# Side-chain recognition between a minibinder and a lipoyl-binding domain-containing protein

The target was a bacterial lipoyl-binding domain-containing protein.

Target sequence: MQLRIPVALQDENVKCDVRGLEIEVGQQINSGDYIAELRYEVLSDVPLDCPVVLFGDLIAQAGGTVISIATELTGPMGMVIAEIGEETGDFPVTFETM

Starting binder sequence: GQYSLVDDDGKERRFALSPSMLNLPEGKSLKLFMQLGVDENGDEKLAEIEVTAEKDKNGEPTLRPVPKRIFKRKRRR

Computed backbone of the complex, before any changes:
């Protein structure tokens, strides 16, 4: 199953960073386990003083073995950040905003 | 839309946020942050903003930002 950055905002003009990743290849994860912190930065084509950001925690909602972790942990919403188990589909997670 | 707040040094800080981006029901609020800066250690200075979805005089979607606090947060690795 593919573990993806949640689509938490309705606009594609967002840069996401995965921070503090607490999973590693070969690890058995369980429902309720902490995966990472996510930072969503709202991008603007207008020069502004400060970016607007959304923070939150990515929490597992199922179990599985970590098969692989993405090399790049910065990108758009929906980007795959890890492969969990052998099954097809999206790995269930919750995003708990700070 | 474009909005502003005054930081703890008295400086006006501008930001952009679209009501449609949040998909927030009228009367509901969301906690967001302005990143005011990053220090030499990578620690982030943040202004916490409560953003409430409202309608303007013409019935068009708008946001009401309310600054709550300014703090520094250690960046996770």
């Amino acid at each position: 199953m593919q573990l993806r950055i949640p689509v938490a905002l309705q606009d594609e003009n967002v840069k996401c960073d995965v921070r503090g990743l607490e999973i590693e290849v070969g690890q058995q994860i369980n429902s309720g386990d902490y995966i990472a912190e996510l930072r969503y930065e709202v991008l603007s084509d207008v020069p502004l003083d400060c970016p607007v950001v959304l923070f939150g925690d990515l929490i597992a909602q199922a179990g599985g073995t970590v098969i692989s972790i993405a090399t790049e942990l910065t990108g758009p919403m929906g980007m795959v950040i890890a492969e969990i188990g052998e099954e097809t589909g999206d790995f269930p997670v919750t995003f708990e905003t700070m | 839309g474009q909005y502003s707040l005054v930081d703890d040094d008295g400086k006006e800080r501008r930001f952009a946020l679209s009501p449609s981006m949040l998909n927030l029901p009228e009367g509901k609020s969301l906690k967001l942050f302005m990143q005011l800066g990053v220090d030499e250690n990578g620690d982030e200075k943040l202004a916490e903003i409560e953003v409430t979805a409202e309608k303007d005089k013409n019935g068009e979607p708008t946001l009401r930002p309310v600054p709550k606090r300014i703090f520094k947060r250690k960046r996770r690795r």

All structures and effects described here came from computational prediction and scoring of the interface, and none was confirmed by experiment.

## Strand 2, the adjoining loop and strand 4

The first candidate carried R14Q, in strand 2 of the binder, and its predicted binding was essentially unchanged. The arginine had engaged target D49 through both a side-chain salt bridge and a hydrogen bond from its backbone. Glutamine kept only the backbone bond, which suggested that the charge pair contributed little. The starting design remained the parent sequence, the best so far and the basis for the next replacement.

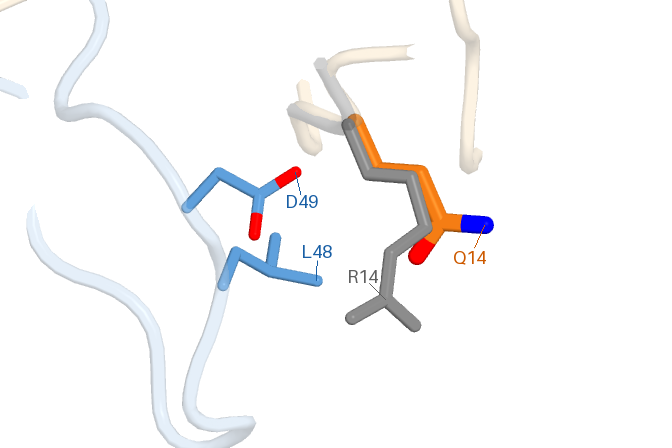
Binder R14Q beside target L48 and D49, with the old side chain in gray, the new one in orange and target residues in blue. Each close-up shows one of several predicted models, with close polar atoms joined by dashes; the text counts only contacts that most of the models share.

L17Y, farther along strand 2, was inferior by the score and was discarded. The leucine had only grazed target V42 and V52, but tyrosine made no lasting contact at all, and the hydrogen bond from binder K31 to the backbone of target M98 disappeared. A bulky ring with a polar tip probably fitted poorly beside the two valines.

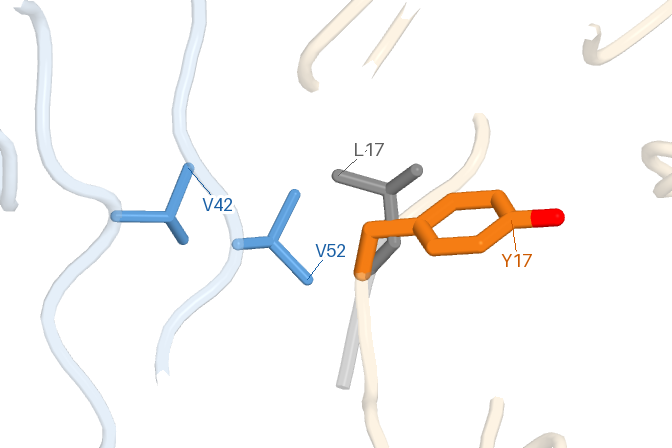
Binder L17Y with target V42 and V52.

In the loop after strand 2, M21K was predicted to be tolerated, without displacing the parent sequence. Methionine had rested against target L9, D11 and V42, with a main-chain hydrogen bond to Q10. Lysine kept all but the L9 contact and formed a salt bridge with D11. Binder L17 and R73 gained packing against target V42 and M98, respectively, while binder R14 lost its backbone bond to target D49. These gains and losses may have cancelled.

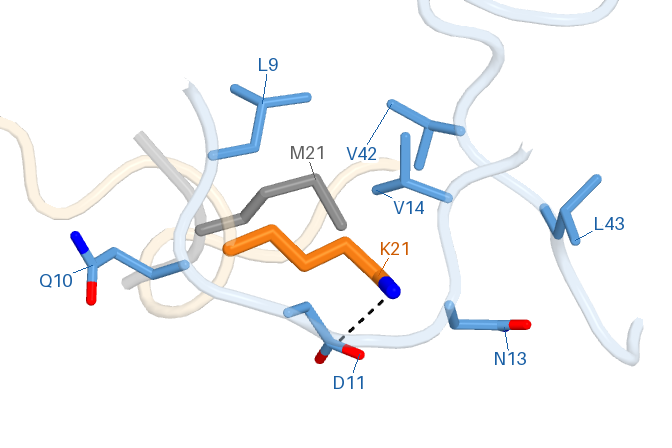
Binder M21K among target residues including L9, Q10, D11 and V42.

Predicted binding was reduced by E44A, in strand 4, and the glutamate was retained. Its carboxylate had formed salt bridges with target R19 and R39, whereas alanine held no stable contact. Binder R75 also ceased to lie against target R19. An acid here probably served both to pair with the target's arginines and to offset the like charges of binder R75 and target R19.

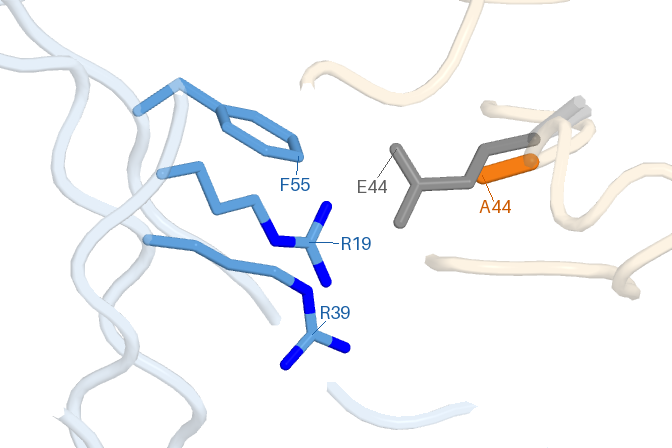
Binder E44A with target R19, R39 and F55.

The strand 2 replacement R14N scored about level with the parent sequence and was not adopted. Asparagine preserved the backbone hydrogen bond to target D49 and exchanged the salt bridge for a side-chain hydrogen bond to the same aspartate. As with glutamine, a neutral amide appeared to serve as well as a positive charge.

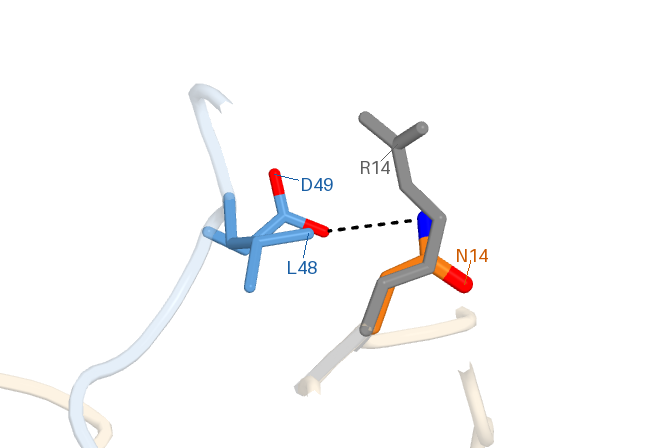
Binder R14N beside target L48 and D49.

L17N, in the same strand, was predicted to be severely damaging, so leucine stayed. The light contact with target V42 and V52 vanished, as did the packing of binder M21 against target L9 and of binder R75 against target R19. Taken with the tyrosine result, this implied that a moderately sized aliphatic group mattered more than its sparse contacts suggested, perhaps by supporting the binder's own fold near the valines.

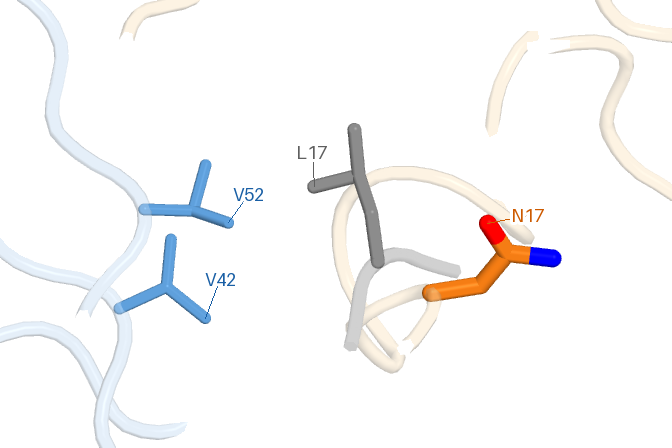
Binder L17N with target V42 and V52.

## The loop facing target Q10

With N23Q, in the binder loop, predicted binding was effectively unchanged and the parent sequence stood. Asparagine had leaned against target Q10, and the longer glutamine added a hydrogen bond to it. Such a bond between flexible amides may have offered little because both partners could bond to water instead.

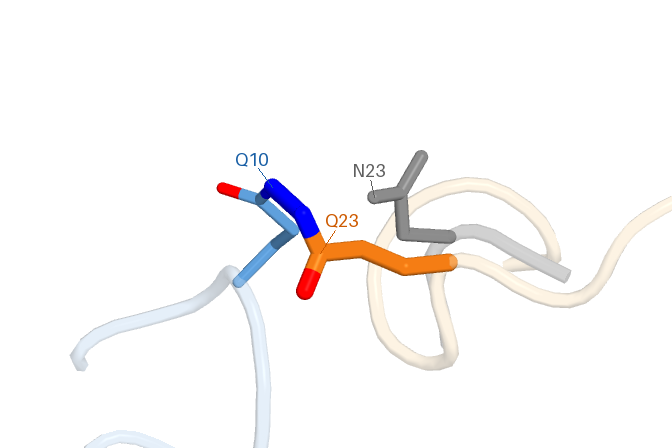
Binder N23Q next to target Q10.

M21Q, in the same loop, was superior by the score and became part of the parent sequence. Glutamine kept the main-chain bond to target Q10 and the contact with D11, but gave up methionine's packing against target L9 and V42. Binder N23 also lost its contact with target Q10. In exchange, binder L17 settled against target V42, and binder R13 formed a salt bridge with target D49. A neutral polar side chain may have suited this polar stretch of the target, although the benefit could have been indirect. The closer L17 contact was unlikely to be the whole explanation, since it had also appeared with lysine.

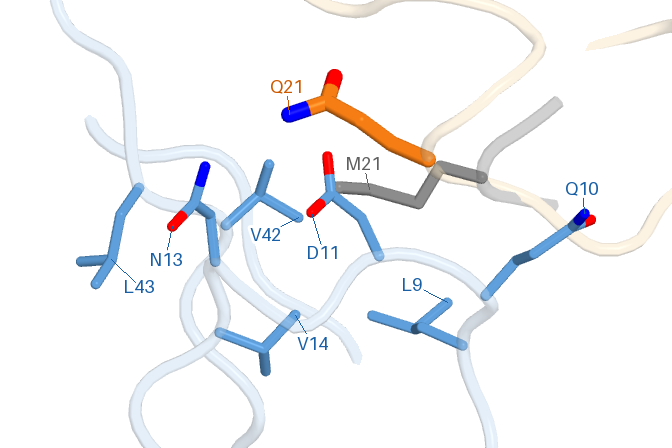
Binder M21Q among target residues including L9, Q10, D11 and V42.

## The target's L48–F55 segment and the chain ends

F71H, in strand 5, reduced predicted binding relative to the new parent sequence and was dropped. Phenylalanine had brushed M98, the target's terminal residue, while histidine had no persistent partner on the target. Binder L30 gained a contact with target T97, but binder L17 and F33 lost their packing against target V42 and M98, respectively, and binder Q35 lost its hydrogen bond to target R39. The scattered losses suggested that the nonpolar ring had helped to position other interface residues.

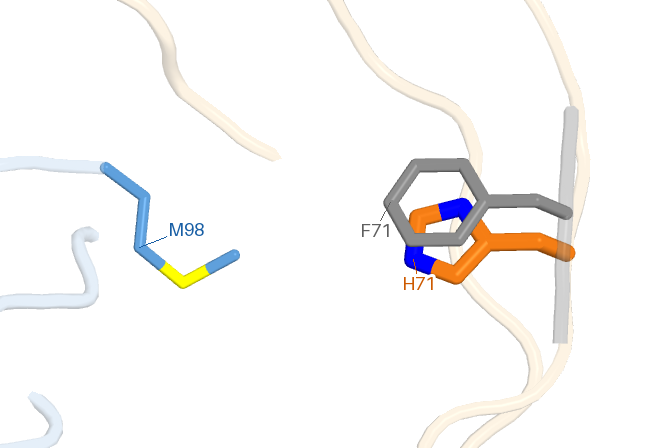
Binder F71H near target M98.

The candidate bearing L46M, in strand 4, was far inferior by the score and was set aside. Both side chains lay against target F55, and the only other difference was a restored contact between binder N23 and target Q10. The contacts therefore did not explain the large loss. Possibly branched leucine presented a firmer surface to the aromatic ring than flexible methionine did.

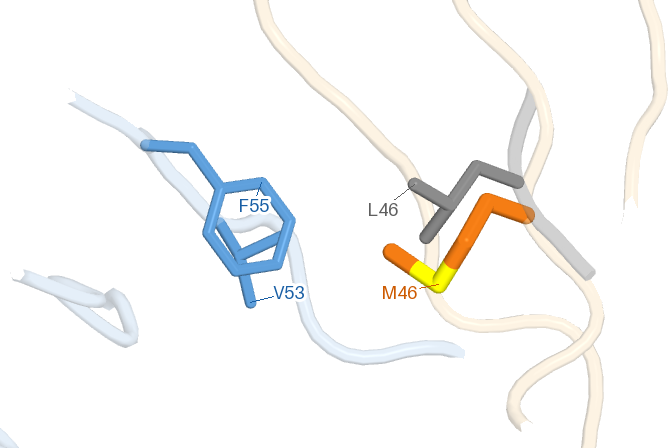
Binder L46M with target V53 and F55.

R14Q, now made in the M21Q background, left predicted binding about the same and was not carried forward. In this parent sequence the strand 2 arginine held only its backbone hydrogen bond to target D49. Glutamine lost that bond and merely skimmed target L48 and C50, so even the backbone interaction appeared dispensable in this setting.

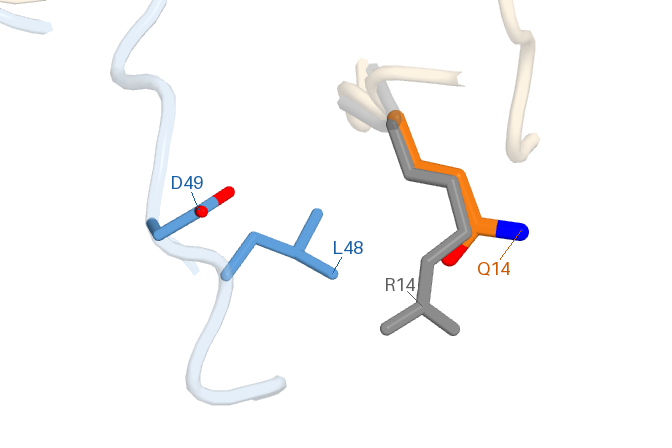
Binder R14Q with target L48 and D49.

In strand 3, M34F sharply reduced predicted binding and was rejected. Methionine had contacted target C50, and phenylalanine reached both C50 and P51. However, binder R13 lost its salt bridge with target D49 and its contact with C50, and binder L17 no longer packed against target V42. The rigid ring probably gained its local contact by crowding the neighbouring strand away from the target.

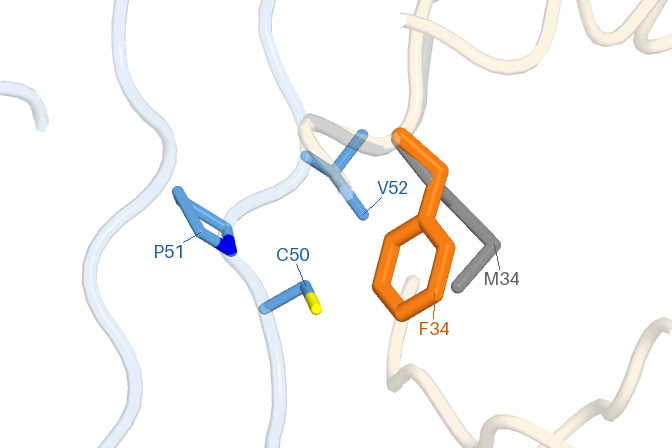
Binder M34F with target C50, P51 and V52.

At the binder's C terminus, R77K was predicted to be tolerated, and the parent sequence was kept. Arginine and lysine made the same backbone-to-backbone hydrogen bond with target G20. That bond required no side-chain atoms, and the positive charge was conserved, which plausibly accounted for the neutral result.

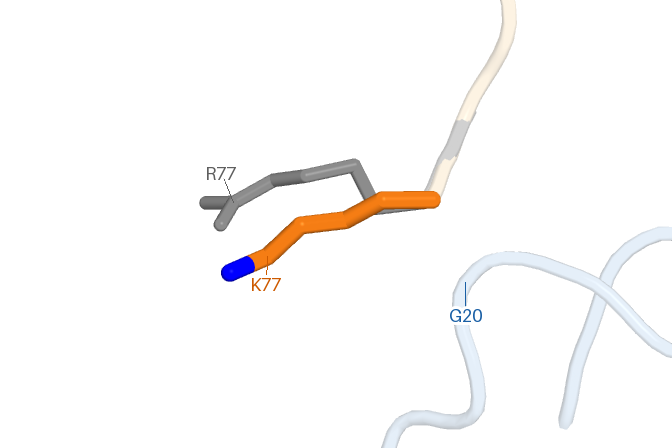
Binder R77K beside target G20.

L32I, in strand 3, was predicted to be damaging and was not retained. Leucine had nestled against target V52 and L54, whereas isoleucine made only glancing contact with V52, V53 and L54. The salt bridge from binder R13 to target D49 was also lost, and new contacts from binder N23 and L30 to target Q10 and T97, respectively, did not compensate. Moving the branch point nearer the backbone apparently spoiled the fit to this hydrophobic strand, despite the equal size of the two residues.

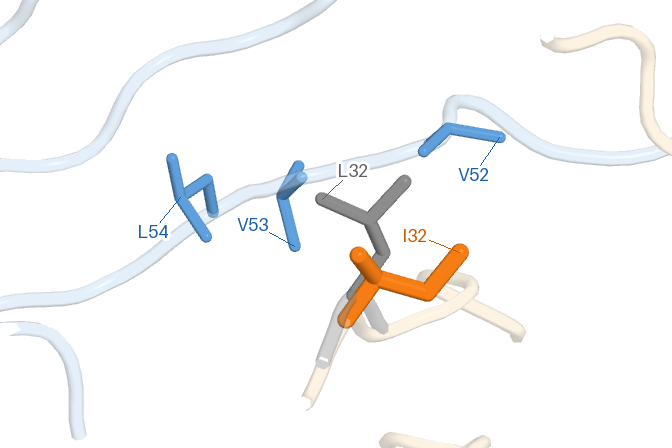
Binder L32I against target V52, V53 and L54.

## The surfaces around target E37 and C50

Predicted binding was improved by R73H, in strand 5, which joined M21Q in the parent sequence. Arginine had formed a salt bridge with target E37 and lain against M98. Histidine hydrogen-bonded to E37, kept the M98 contact and added packing against target F55. Its compact ring seemed well matched to a site where an acid adjoined nonpolar side chains.

Changes elsewhere may also have contributed. Binder R14 gained a main-chain bond with target C50, and binder E44 and F71 packed against target R39 and M98, respectively. Binder Q35 lost its hydrogen bond to target R39, and binder R76 its packing against target Y34.

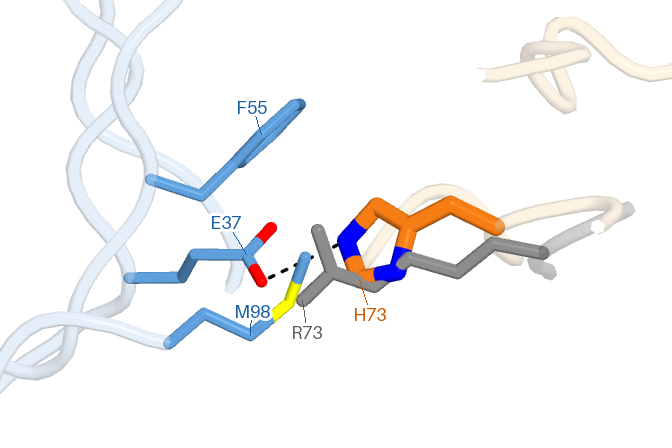
Binder R73H with target E37, F55 and M98.

M34A, in strand 3, was predicted to be advantageous and was likewise carried forward. Methionine's packing against target C50 gave way to faint contact with C50 and P51, and nothing new appeared elsewhere, so the contacts alone did not account for the gain. Alanine ranked above methionine here, and phenylalanine had ranked far below it, which suggested that space was limited and a small residue let the chains meet with less strain.

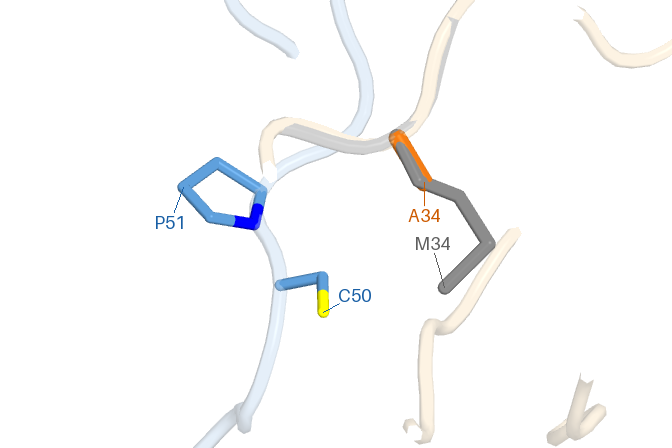
Binder M34A with target C50 and P51.

The candidate with R14T, in strand 2, was about equal to the parent sequence by the score and did not replace it. Threonine reproduced both of arginine's interactions, a backbone hydrogen bond to target D49 and a main-chain pairing with target C50. Both used the binder's backbone, consistent with the indifference of this position to every side chain tried.

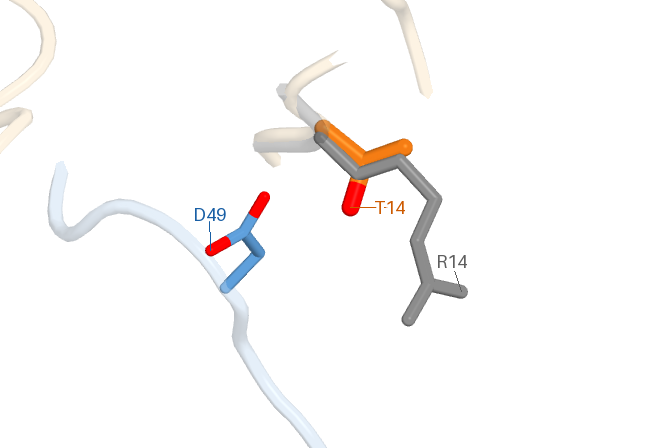
Binder R14T beside target D49.

## The interface as a whole

The best design was M21Q+M34A+R73H. It was far superior to the starting design by the score, and its interface was predicted with confidence.

Final binder sequence: GQYSLVDDDGKERRFALSPSQLNLPEGKSLKLFAQLGVDENGDEKLAEIEVTAEKDKNGEPTLRPVPKRIFKHKRRR

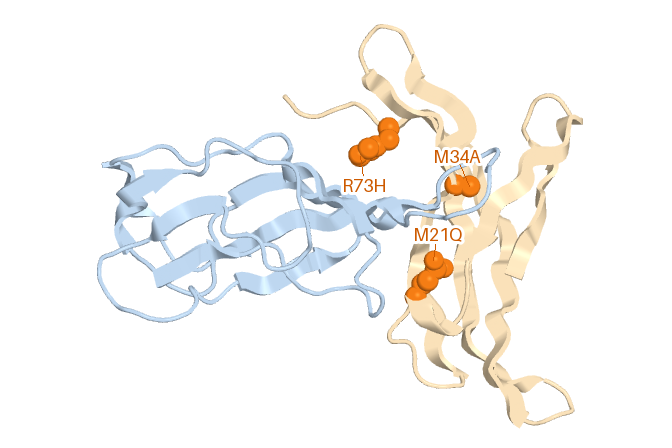
The whole final complex, with the target in pale blue, the binder in pale orange and the side chains that differ from the start as orange spheres.

The predictions favored a binder that paired its backbone with the target's and surrounded that pairing with closely fitted nonpolar groups. Binder F33 and Q35 made main-chain bonds with target V53 and P51, and binder positions 14, 21 and 77 added others with target C50, Q10 and G20. Binder F15 and L32 covered target V52, with L32 also reaching L54, while binder F33, L46, F71 and H73 gathered around target F55 and M98. Binder F15, F33 and Q35 were never replaced, so their side-chain preferences remained untested.

Among the side chains compared, the predictions favored leucine at binder positions 17, 32 and 46, phenylalanine at 71 and the small alanine at 34. At the polar sites they favored glutamine at binder position 21 beside target D11, an acid at 44 facing target R19 and R39, and histidine at 73 near target E37 and F55. Binder position 14 accepted several polar residues, and positions 23 and 77 each accepted a conservative replacement.

The changes to avoid, by the same predictions, were aromatic bulk at binder position 34, polar or aromatic groups at 17, a polar ring at 71 and removal of the acid at 44. Even nonpolar replacements of similar size reduced predicted binding at 32 and 46, suggesting that this target required a particular shape there as well as hydrophobicity.